# An antibody Fv against NADH-quinone oxidoreductase subunit C

The target was NADH-quinone oxidoreductase subunit C from Geobacteraceae.

Target sequence: MAYNTIQTELQGLFERSWDSFRMLVLELPAENLLPLVTRLKNDLGFNLFLDVTAVDYPAREPRFDVVYHFYSVSHNKRVRLKVPVSEAEPTVPTLTGLYGSANFMEREVHEMYGIKFAGNPDLRPILLYEGFVGHPLRKDYPIDQEQPLVDYRK

Starting Fv, numbered sequentially along each chain: VH: EVQLVESGGGLVQPGGSLRLSCAASGYTFGEDEMNWVRQAPGKGLEWVGDISWDDPFPNYNQNFKDRFTISRDKSKNTAYLQMNSLRAEDTAVYYCAREIEIEYYNPVMQYWGQGTLVTVSS VL: DIQMTQSPSSLSASVGDRVTITCRASESIGDSFGDKVNWFQQKPGKAPKLLIYSASKLYSGVPSRFSGSGSGTDFTLTISSLQPEDFATYYCHQDSIDSVAFGQGTKVEIK

Folding the sequences together gives this model.
């Protein structure tokens, strides 16, 4: 299945499209994420969720891009989705209902960037200690500031 | 400086096989593509296929999909073109060309090798 | 796949002439960041050299007498005042997400 066919089948669900080294990139609003990914998985054969991450643009509104990669074994093709979200409402729907592997990847991004994955049941920290203040991969995170002492009592 | 050197060309009989190499130097490679482009004597340029350094799945011109295989070895900064079941019409100079972003989201074939001649004749 | 049709296939011109080469794509090429059409110059026995990228942008080190224009399906390379070193074959090139294609070439010869 050609990328132009994939793009045509998803028309109306994304706002911009381009390629990055032969990979289709689609930019879409958060409300279209679940419909678009449902089409990718169920109708277009994108059976693998490869990853989710975020990119922080402190001077931009919307501040963050939530970035997803999906793969179709049958088509031998990847697709990248970019979902811009604001600092004031840094929220996307969870993909855990479509891909089981999304749970841990979403939790990692939530922990590091503060992106909320609405409907993910388990958004507790997995990499940072409990009580950690802030999101250390945000570019305005104060690297040289001491973390508040957290008395876990020990 | 970026440099590309093709090698492995030569004379081969119809039905034979040949493996071309494209060795790249001049900086660390990552998010770019290596293209193979051929030119039959007196004819125009024809895209054969490409491969990115991040993605092990090459793309092919449909005319070559069944007979040619593109691969790369990231540790050697080298791309390969394996050509099988060669025919007289495969006689051409084979170039590699490196596709690098010239501006935001626009990769372009900026660097070309000198080409290597493949002659398929009995 | 997208086909690129160049016109003319050859031309003869004198030093100082304005030369125009056209390229037509079988379907629209652009994405949200522009038209992915490039122009290459090739001299006998040499690898192609990039002249124009993104339909109209001049590559570093290319003389300003070369220019590109067009969008969608119709693209043009112009040489404003032909020089002796410009006698070569010129190729348009498209780089769509699904395919890569060159035009058949336009040979520019001295009259």
């Amino acid at each position: 299945m050609a990328y132009n066919t994939i793009q045509t089948e998803l028309q109306g669900l994304f706002e911009r499209s381009w390629d990055s080294f032969r990979m289709l990139v689609l930019e879409l609003p958060a409300e279209n994420l679940l419909p678009l990914v449902t089409r990718l998985k169920n109708d277009l054969g994108f059976n693998l969720f490869l990853d989710v991450t975020a990119v922080d643009y402190p001077a931009r509104e919307p501040r963050f891009d939530v970035v997803y990669h999906f793969y179709s074994v049958s088509h031998n093709k990847r697709v990248r989705l970019k979902v811009p979200v604001s600092e004031a409402e840094p929220t996307v729907p969870t993909l855990t209902g479509l891909y089981g592997s999304a749970n841990f990847m979403e939790r990692e991004v939530h922990e590091m960037y503060g992106i909320k994955f609405a409907g993910n049941p388990d958004l507790r920290p997995i990499l940072l200690y409990e009580g950690f203040v802030g999101h250390p991969l945000r570019k305005d995170y104060p690297i040289d500031q001491e973390q508040p002492l957290v008395d876990y009592r020990k | 400086e970026v440099q590309l050197v093709e090698s492995g060309g030569g004379l081969v009989q119809p039905g034979g096989s040949l493996r071309l190499s494209c060795a790249a130097s001049g900086y660390t490679f990552g998010e770019d593509e290596m293209n193979w482009v051929r030119q039959a004597p007196g004819k125009g340029l024809e895209w054969v296929g490409d491969i990115s350094w991040d993605d092990p799945f090459p793309n092919y011109n449909q005319n070559f999909k069944d007979r040619f295989t593109i691969s790369r070895d990231k540790s050697k900064n080298t791309a390969y073109l394996q050509m099988n079941s060669l025919r007289a019409e495969d006689t051409a100079v084979y170039y590699c060309a490196r596709e690098i972003e010239i501006e935001y989201y626009n990769p372009v074939m900026q660097y070309w090798g000198q080409g290597t001649l493949v002659t398929v004749s009995s | 796949d997208i086909q690129m049709t160049q016109s003319p296939s050859s031309l003869s011109a004198s030093v100082g002439d304005r030369v125009t080469i056209t390229c037509r794509a079988s379907e629209s090429i652009g994405d949200s960041f522009g038209d992915k059409v490039n122009w290459f110059q090739q001299k006998p026995g040499k690898a192609p050299k990039l002249l124009i990228y993104s339909a109209s942008k001049l590559y570093s080190g290319v003389p300003s007498r070369f220019s590109g224009s067009g969008s969608g399906t119709d693209f043009t390379l112009t040489i404003s005042s032909l020089q002796p070193e410009d006698f070569a074959t010129y190729y348009c090139h498209q780089d769509s997400i699904d395919s890569v294609a060159f035009g058949q070439g336009t040979k520019v010869e001295i009259k």

All structures were computer models, and all effects on binding were predicted by scoring them, not measured.

## CDR-L1 and the heavy-chain loops

Trial 1 introduced light-chain p.Phe33Leu in CDR-L1, which was predicted to be neutral. The starting design could not be placed reliably on the target, so there were no old contacts to compare. The new leucine lay against target Trp18, a reasonable hydrophobic pairing that brought no advantage. The starting sequence remained the working design.

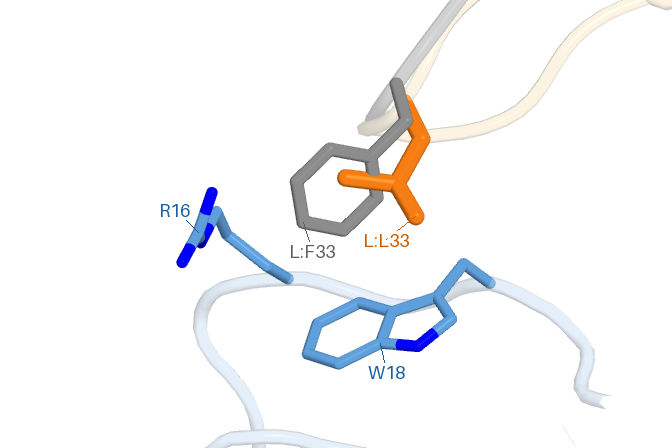
Light-chain p.Phe33Leu near target Arg16 and Trp18, with the old side chain in gray, the new one in orange and target residues in blue. Dashes in these pictures mark polar contacts in a single prediction; a bond that most other predictions lack is treated as absent in the text.

In trial 2, heavy-chain p.Glu33Met in CDR-H1 raised predicted affinity. Whereas the glutamate version had no dependable binding mode, methionine rested against Phe21 and Arg22 in a target loop. A flexible, nonpolar side chain probably suited the aromatic ring and the aliphatic stem of the arginine better than a carboxylate did. Met33 entered the working design.

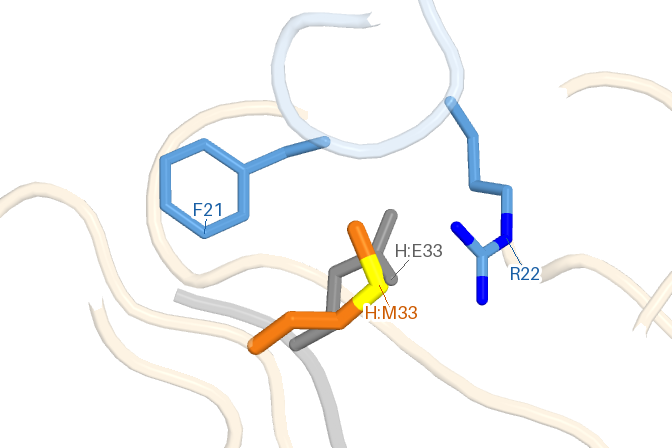
Heavy-chain p.Glu33Met beside target Phe21 and Arg22.

Trial 3 combined heavy-chain p.Met34Ile and p.Asp55Tyr with light-chain p.Ser32Asp, and scored level with the working design. Heavy-chain position 34 made no lasting target contact with either side chain. In CDR-H2, Tyr55 gave up the aspartate's salt bridge to target Arg78 but still packed there, and also reached target Leu50 and hydrogen-bonded to target Asp51. Light-chain Asp32 kept a hydrogen bond to the backbone of target Ser17, but lost the serine's backbone-to-backbone bond there and its packing on target Arg16. Gains and losses may have cancelled, and none of the edits was kept.

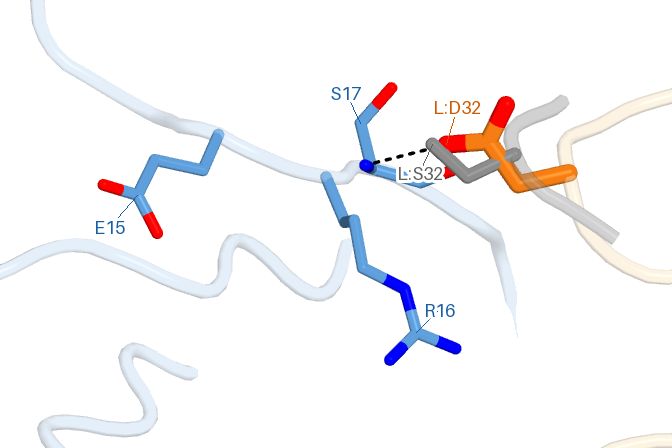
Light-chain p.Ser32Asp beside target Glu15, Arg16 and Ser17.

Light-chain p.Asp31Phe, in trial 4, was predicted to be deleterious. The CDR-L1 aspartate had packed against target Trp18, whereas the variant could not be positioned with confidence. An aromatic partner can suit tryptophan, but this ring may have been too bulky for the loop. Asp31 stayed.

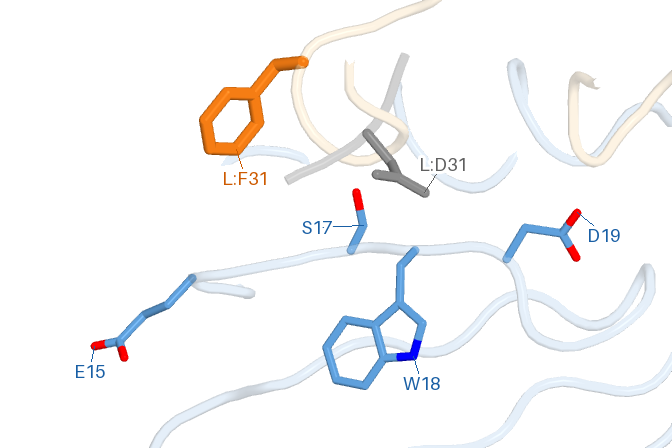
Light-chain p.Asp31Phe, with the variant laid onto the earlier design's pose, near target Glu15, Ser17, Trp18 and Asp19.

With heavy-chain p.Glu99Trp in trial 5, predicted affinity held steady. This CDR-H3 position exchanged a salt bridge to target Arg22 for packing against the same residue. Indole rings associate well with arginine, which perhaps compensated for the lost charge pair. The working design kept Glu99.

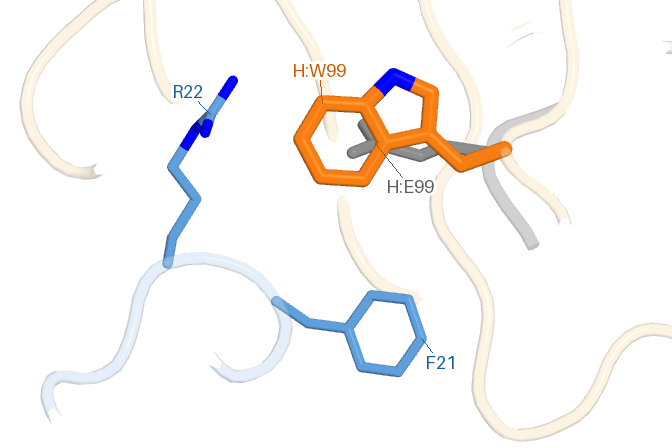
Heavy-chain p.Glu99Trp beside target Phe21 and Arg22.

Trial 6 tested heavy-chain p.Glu31Asp in CDR-H1, and the prediction was neutral. Both acids packed against target Phe21, so shortening the side chain by a methylene apparently mattered little. The edit was not carried forward.

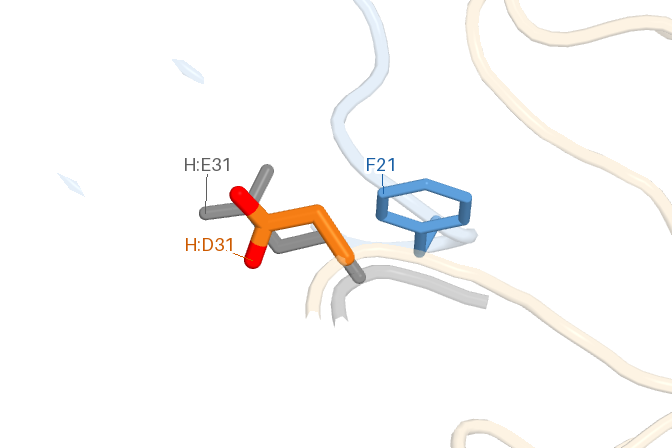
Heavy-chain p.Glu31Asp next to target Phe21.

## Around the target's strand and loop, Arg16 to Arg22

Trial 7 paired light-chain p.Asp31Asn with light-chain p.Ser96Tyr, and was predicted to stabilize the complex. Asn31 packed against target Trp18 as the aspartate had. In CDR-L3, Ser96 had only grazed target Arg22, while the longer tyrosine lay against target Trp18 and Asp19 and hydrogen-bonded to Gln7 in the target's N-terminal helix. The backbones of light-chain Gly30 and Ile97 gained hydrogen bonds to target Gln7 and Asp19, respectively, although light-chain Asp98 lost one to the backbone of target Asn4. The tyrosine's reach and the removal of a negative charge near target Asp19 could both have helped; neither was tested alone. Both edits were adopted.

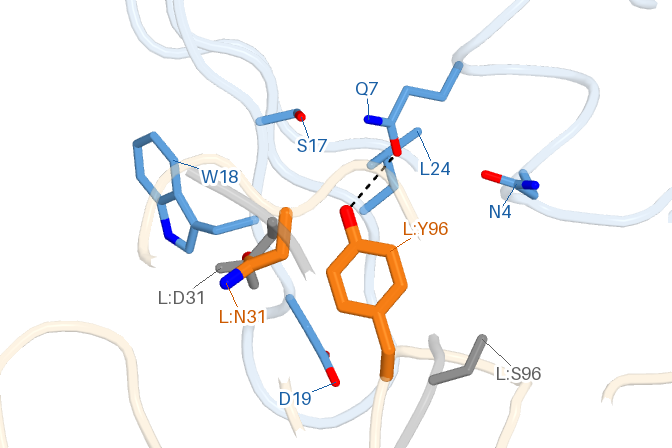
Light-chain p.Ser96Tyr and p.Asp31Asn among target Asn4, Gln7, Ser17, Trp18, Asp19 and Leu24.

In trial 8, heavy-chain p.Asn35Leu with light-chain p.Ser32Asp scored on a par with the working design. Heavy-chain position 35 only brushed target Arg22, before and after. This time light-chain Asp32 preserved the serine's packing on target Arg16 and its hydrogen bonds to the target Ser17 backbone. Small, polar side chains thus seemed able to substitute for one another here. Light-chain Lys36 gained a salt bridge to target Asp19 while light-chain Phe33 lost touch with target Arg16. Neither edit was retained.

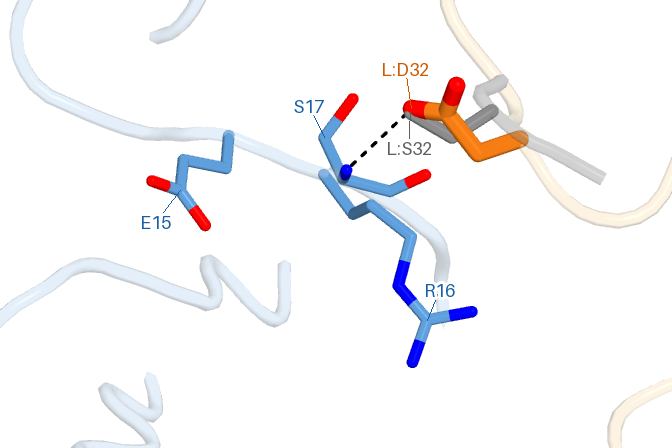
Light-chain p.Ser32Asp alongside target Glu15, Arg16 and Ser17.

Trial 9 made the heavy-chain edit p.Ile100Val, which was superior by the score. Neither residue had a persistent contact with the target, so the contacts did not explain the result. The smaller side chain may have altered how CDR-H3 sat. Val100 joined the working design.

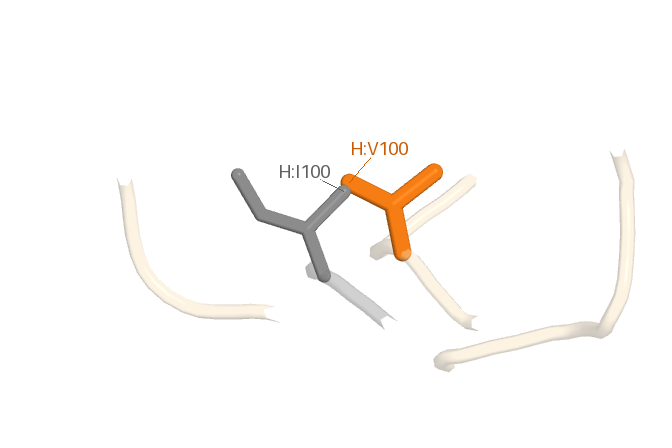
Heavy-chain p.Ile100Val, with no target residue close enough to be drawn.

For trial 10, heavy-chain p.Met33Leu came with light-chain p.Gly30Lys, and predicted affinity rose. Leu33 maintained the packing on target Phe21 and Arg22, consistent with a preference for a nonpolar side chain there. Lys30 kept the glycine's backbone hydrogen bonds to target Gln7 and Ser17 and added packing against Gln7. Leucine's lower flexibility or lysine's extra contact might have accounted for the gain. The two were carried forward together.

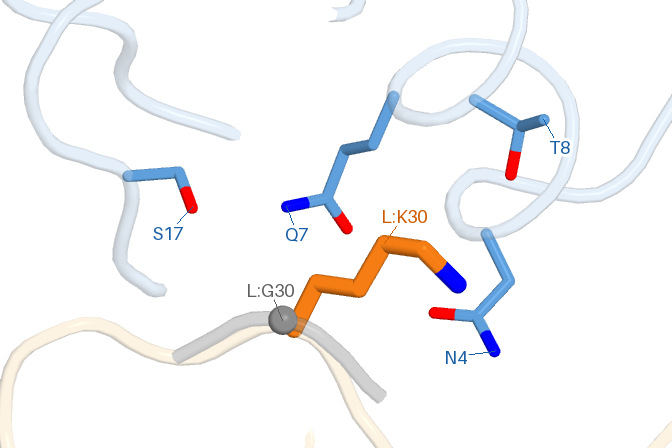
Light-chain p.Gly30Lys near target Asn4, Gln7, Thr8 and Ser17.

Heavy-chain p.Asp50Asn and light-chain p.Ser32Gly, combined in trial 11, were predicted to destabilize the complex severely. Asp50 in CDR-H2 had packed against target Arg22 and formed a salt bridge with it, while Ser32 had held the target strand at Arg16 and Ser17. The variant had no trustworthy placement. Asparagine removed a complementary charge, and glycine removed a side chain and probably loosened CDR-L1, so either could have been responsible. Both edits were dropped.

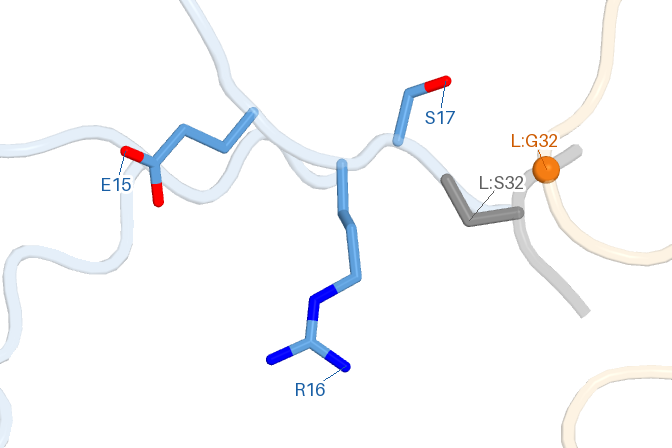
Light-chain p.Ser32Gly near target Glu15, Arg16 and Ser17.

Trial 12 brought together heavy-chain p.Asp55Leu and p.Pro56Gly and light-chain p.Asp95Asn, a set predicted to be beneficial. Leu55 surrendered the salt bridge to target Arg78, and neither it nor position 56 held a stable target contact. In CDR-L3, Asp95 had paired with target Arg22 but also sat close to the like charge of target Asp19; asparagine touched both only lightly. Light-chain Tyr96 gained a hydrogen bond to target Asn4 and light-chain Asp98 gained packing on target Arg22, while light-chain Lys30 lost target Gln7 and heavy-chain Glu101 lost target Phe21. Relief of the repulsion, or a more pliable CDR-H2, may have outweighed the lost salt bridges. All three edits passed into the working design.

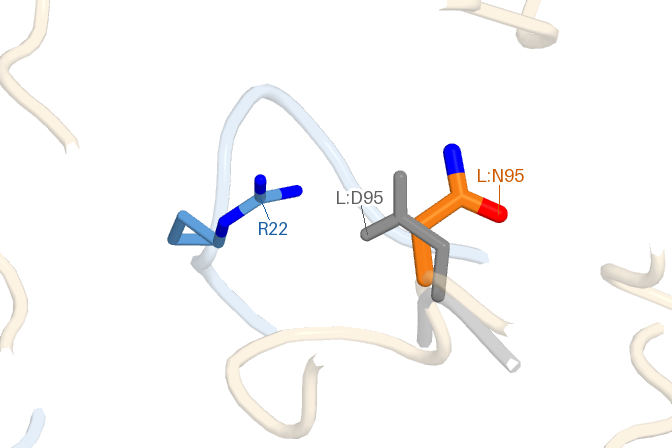
Light-chain p.Asp95Asn beside target Arg22.

## CDR-L3 and the surface around target Tyr3

In trial 13, light-chain p.Ile97Arg scored below the working design. Isoleucine had nestled among target Tyr3, Asp19, Met23 and Leu24. Arginine lost Met23 but reached Trp18, hydrogen-bonded to Gln7 and Ser17, and formed a salt bridge with Asp19. Meanwhile, light-chain Lys36 lost its own salt bridge to target Asp19, and light-chain Tyr96 its hydrogen bond to target Gln7. The arginine seemed to compete for partners already engaged, while placing a charge in a largely hydrophobic patch. Ile97 stayed.

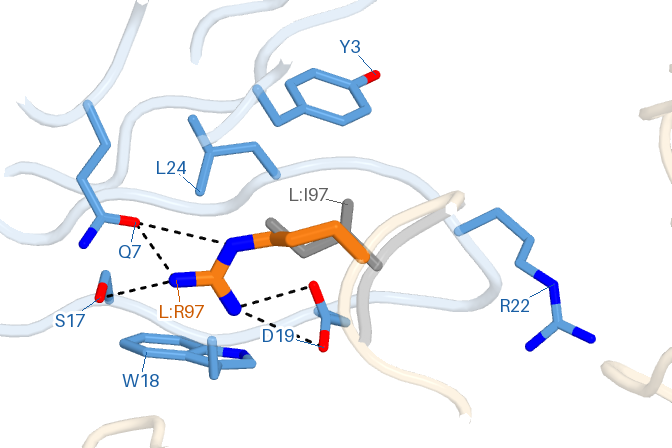
Light-chain p.Ile97Arg among target Tyr3, Gln7, Ser17, Trp18, Asp19, Arg22 and Leu24.

Trial 14 tried light-chain p.Ile97Leu, which left predicted affinity about the same. Leucine still packed against target Tyr3, Asp19 and Leu24, though no longer Met23. The patch apparently accepted either branched hydrophobic residue, and the working design was unchanged.

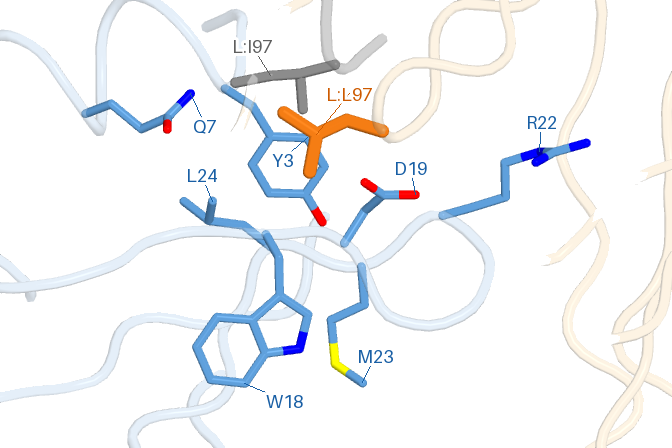
Light-chain p.Ile97Leu among target Tyr3, Gln7, Trp18, Asp19, Arg22, Met23 and Leu24.

With light-chain p.Asp98Val in trial 15, predicted affinity fell sharply. Valine preserved the aspartate's packing on target Tyr3 and Arg22 but could not form its salt bridge to target Lys77. A new hydrogen bond between heavy-chain Tyr105 and target Lys82 did not make up the difference. The carboxylate was probably what mattered in these positively charged surroundings, and Asp98 was retained.

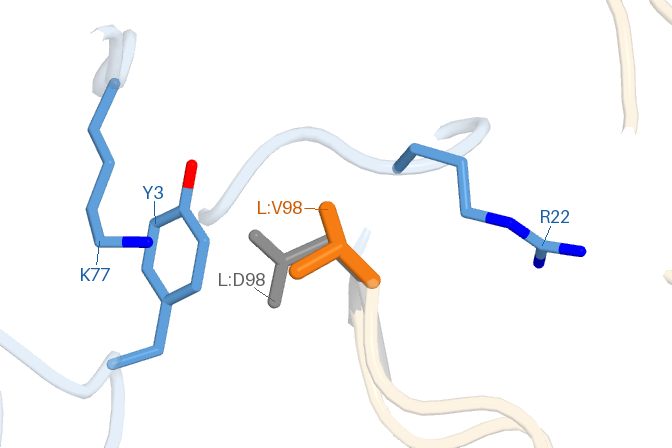
Light-chain p.Asp98Val beside target Tyr3, Arg22 and Lys77.

## The interface as a whole

The best design was that of trial 12, which scored far above the start and had a confidently modelled interface. It carried heavy-chain p.Glu33Leu, p.Asp55Leu, p.Pro56Gly and p.Ile100Val, and light-chain p.Gly30Lys, p.Asp31Asn, p.Asp95Asn and p.Ser96Tyr.

Final sequence: VH: EVQLVESGGGLVQPGGSLRLSCAASGYTFGEDLMNWVRQAPGKGLEWVGDISWDLGFPNYNQNFKDRFTISRDKSKNTAYLQMNSLRAEDTAVYYCAREVEIEYYNPVMQYWGQGTLVTVSS VL: DIQMTQSPSSLSASVGDRVTITCRASESIKNSFGDKVNWFQQKPGKAPKLLIYSASKLYSGVPSRFSGSGSGTDFTLTISSLQPEDFATYYCHQNYIDSVAFGQGTKVEIK

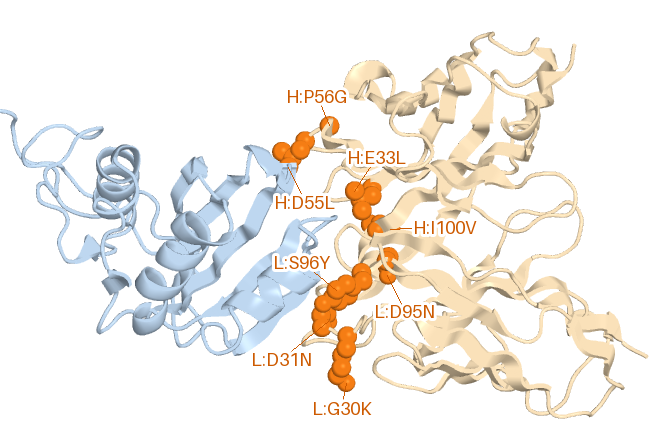
The whole final complex, with the target in pale blue, the binder in pale orange and side chains that differ from the start as orange spheres.

At the target's Phe21–Arg22 loop, the predictions favored a nonpolar leucine or methionine at heavy-chain position 33. Heavy-chain Asp50 and Glu99 supplied salt bridges to target Arg22, and heavy-chain Asn35 a hydrogen bond, although tryptophan was tolerated at 99.

Along the target's Arg16–Asp19 strand, they favored small polar residues at light-chain positions 31 and 32, with light-chain Phe33 and heavy-chain Tyr105 against target Trp18. Target Asp19 was paired with light-chain Lys36, and the preferred design had neutral amides in place of the acids at light-chain 31 and 95.

In CDR-L3, they favored tyrosine at 96 to reach target Asn4 and Gln7, a branched hydrophobic residue at 97 against target Tyr3 and Leu24, and aspartate at 98 facing target Lys77. By the same predictions, the things to avoid were phenylalanine at light-chain 31, arginine at light-chain 97 and, most strongly, replacing the light-chain Asp98 charge with valine or losing heavy-chain Asp50 and light-chain Ser32 together.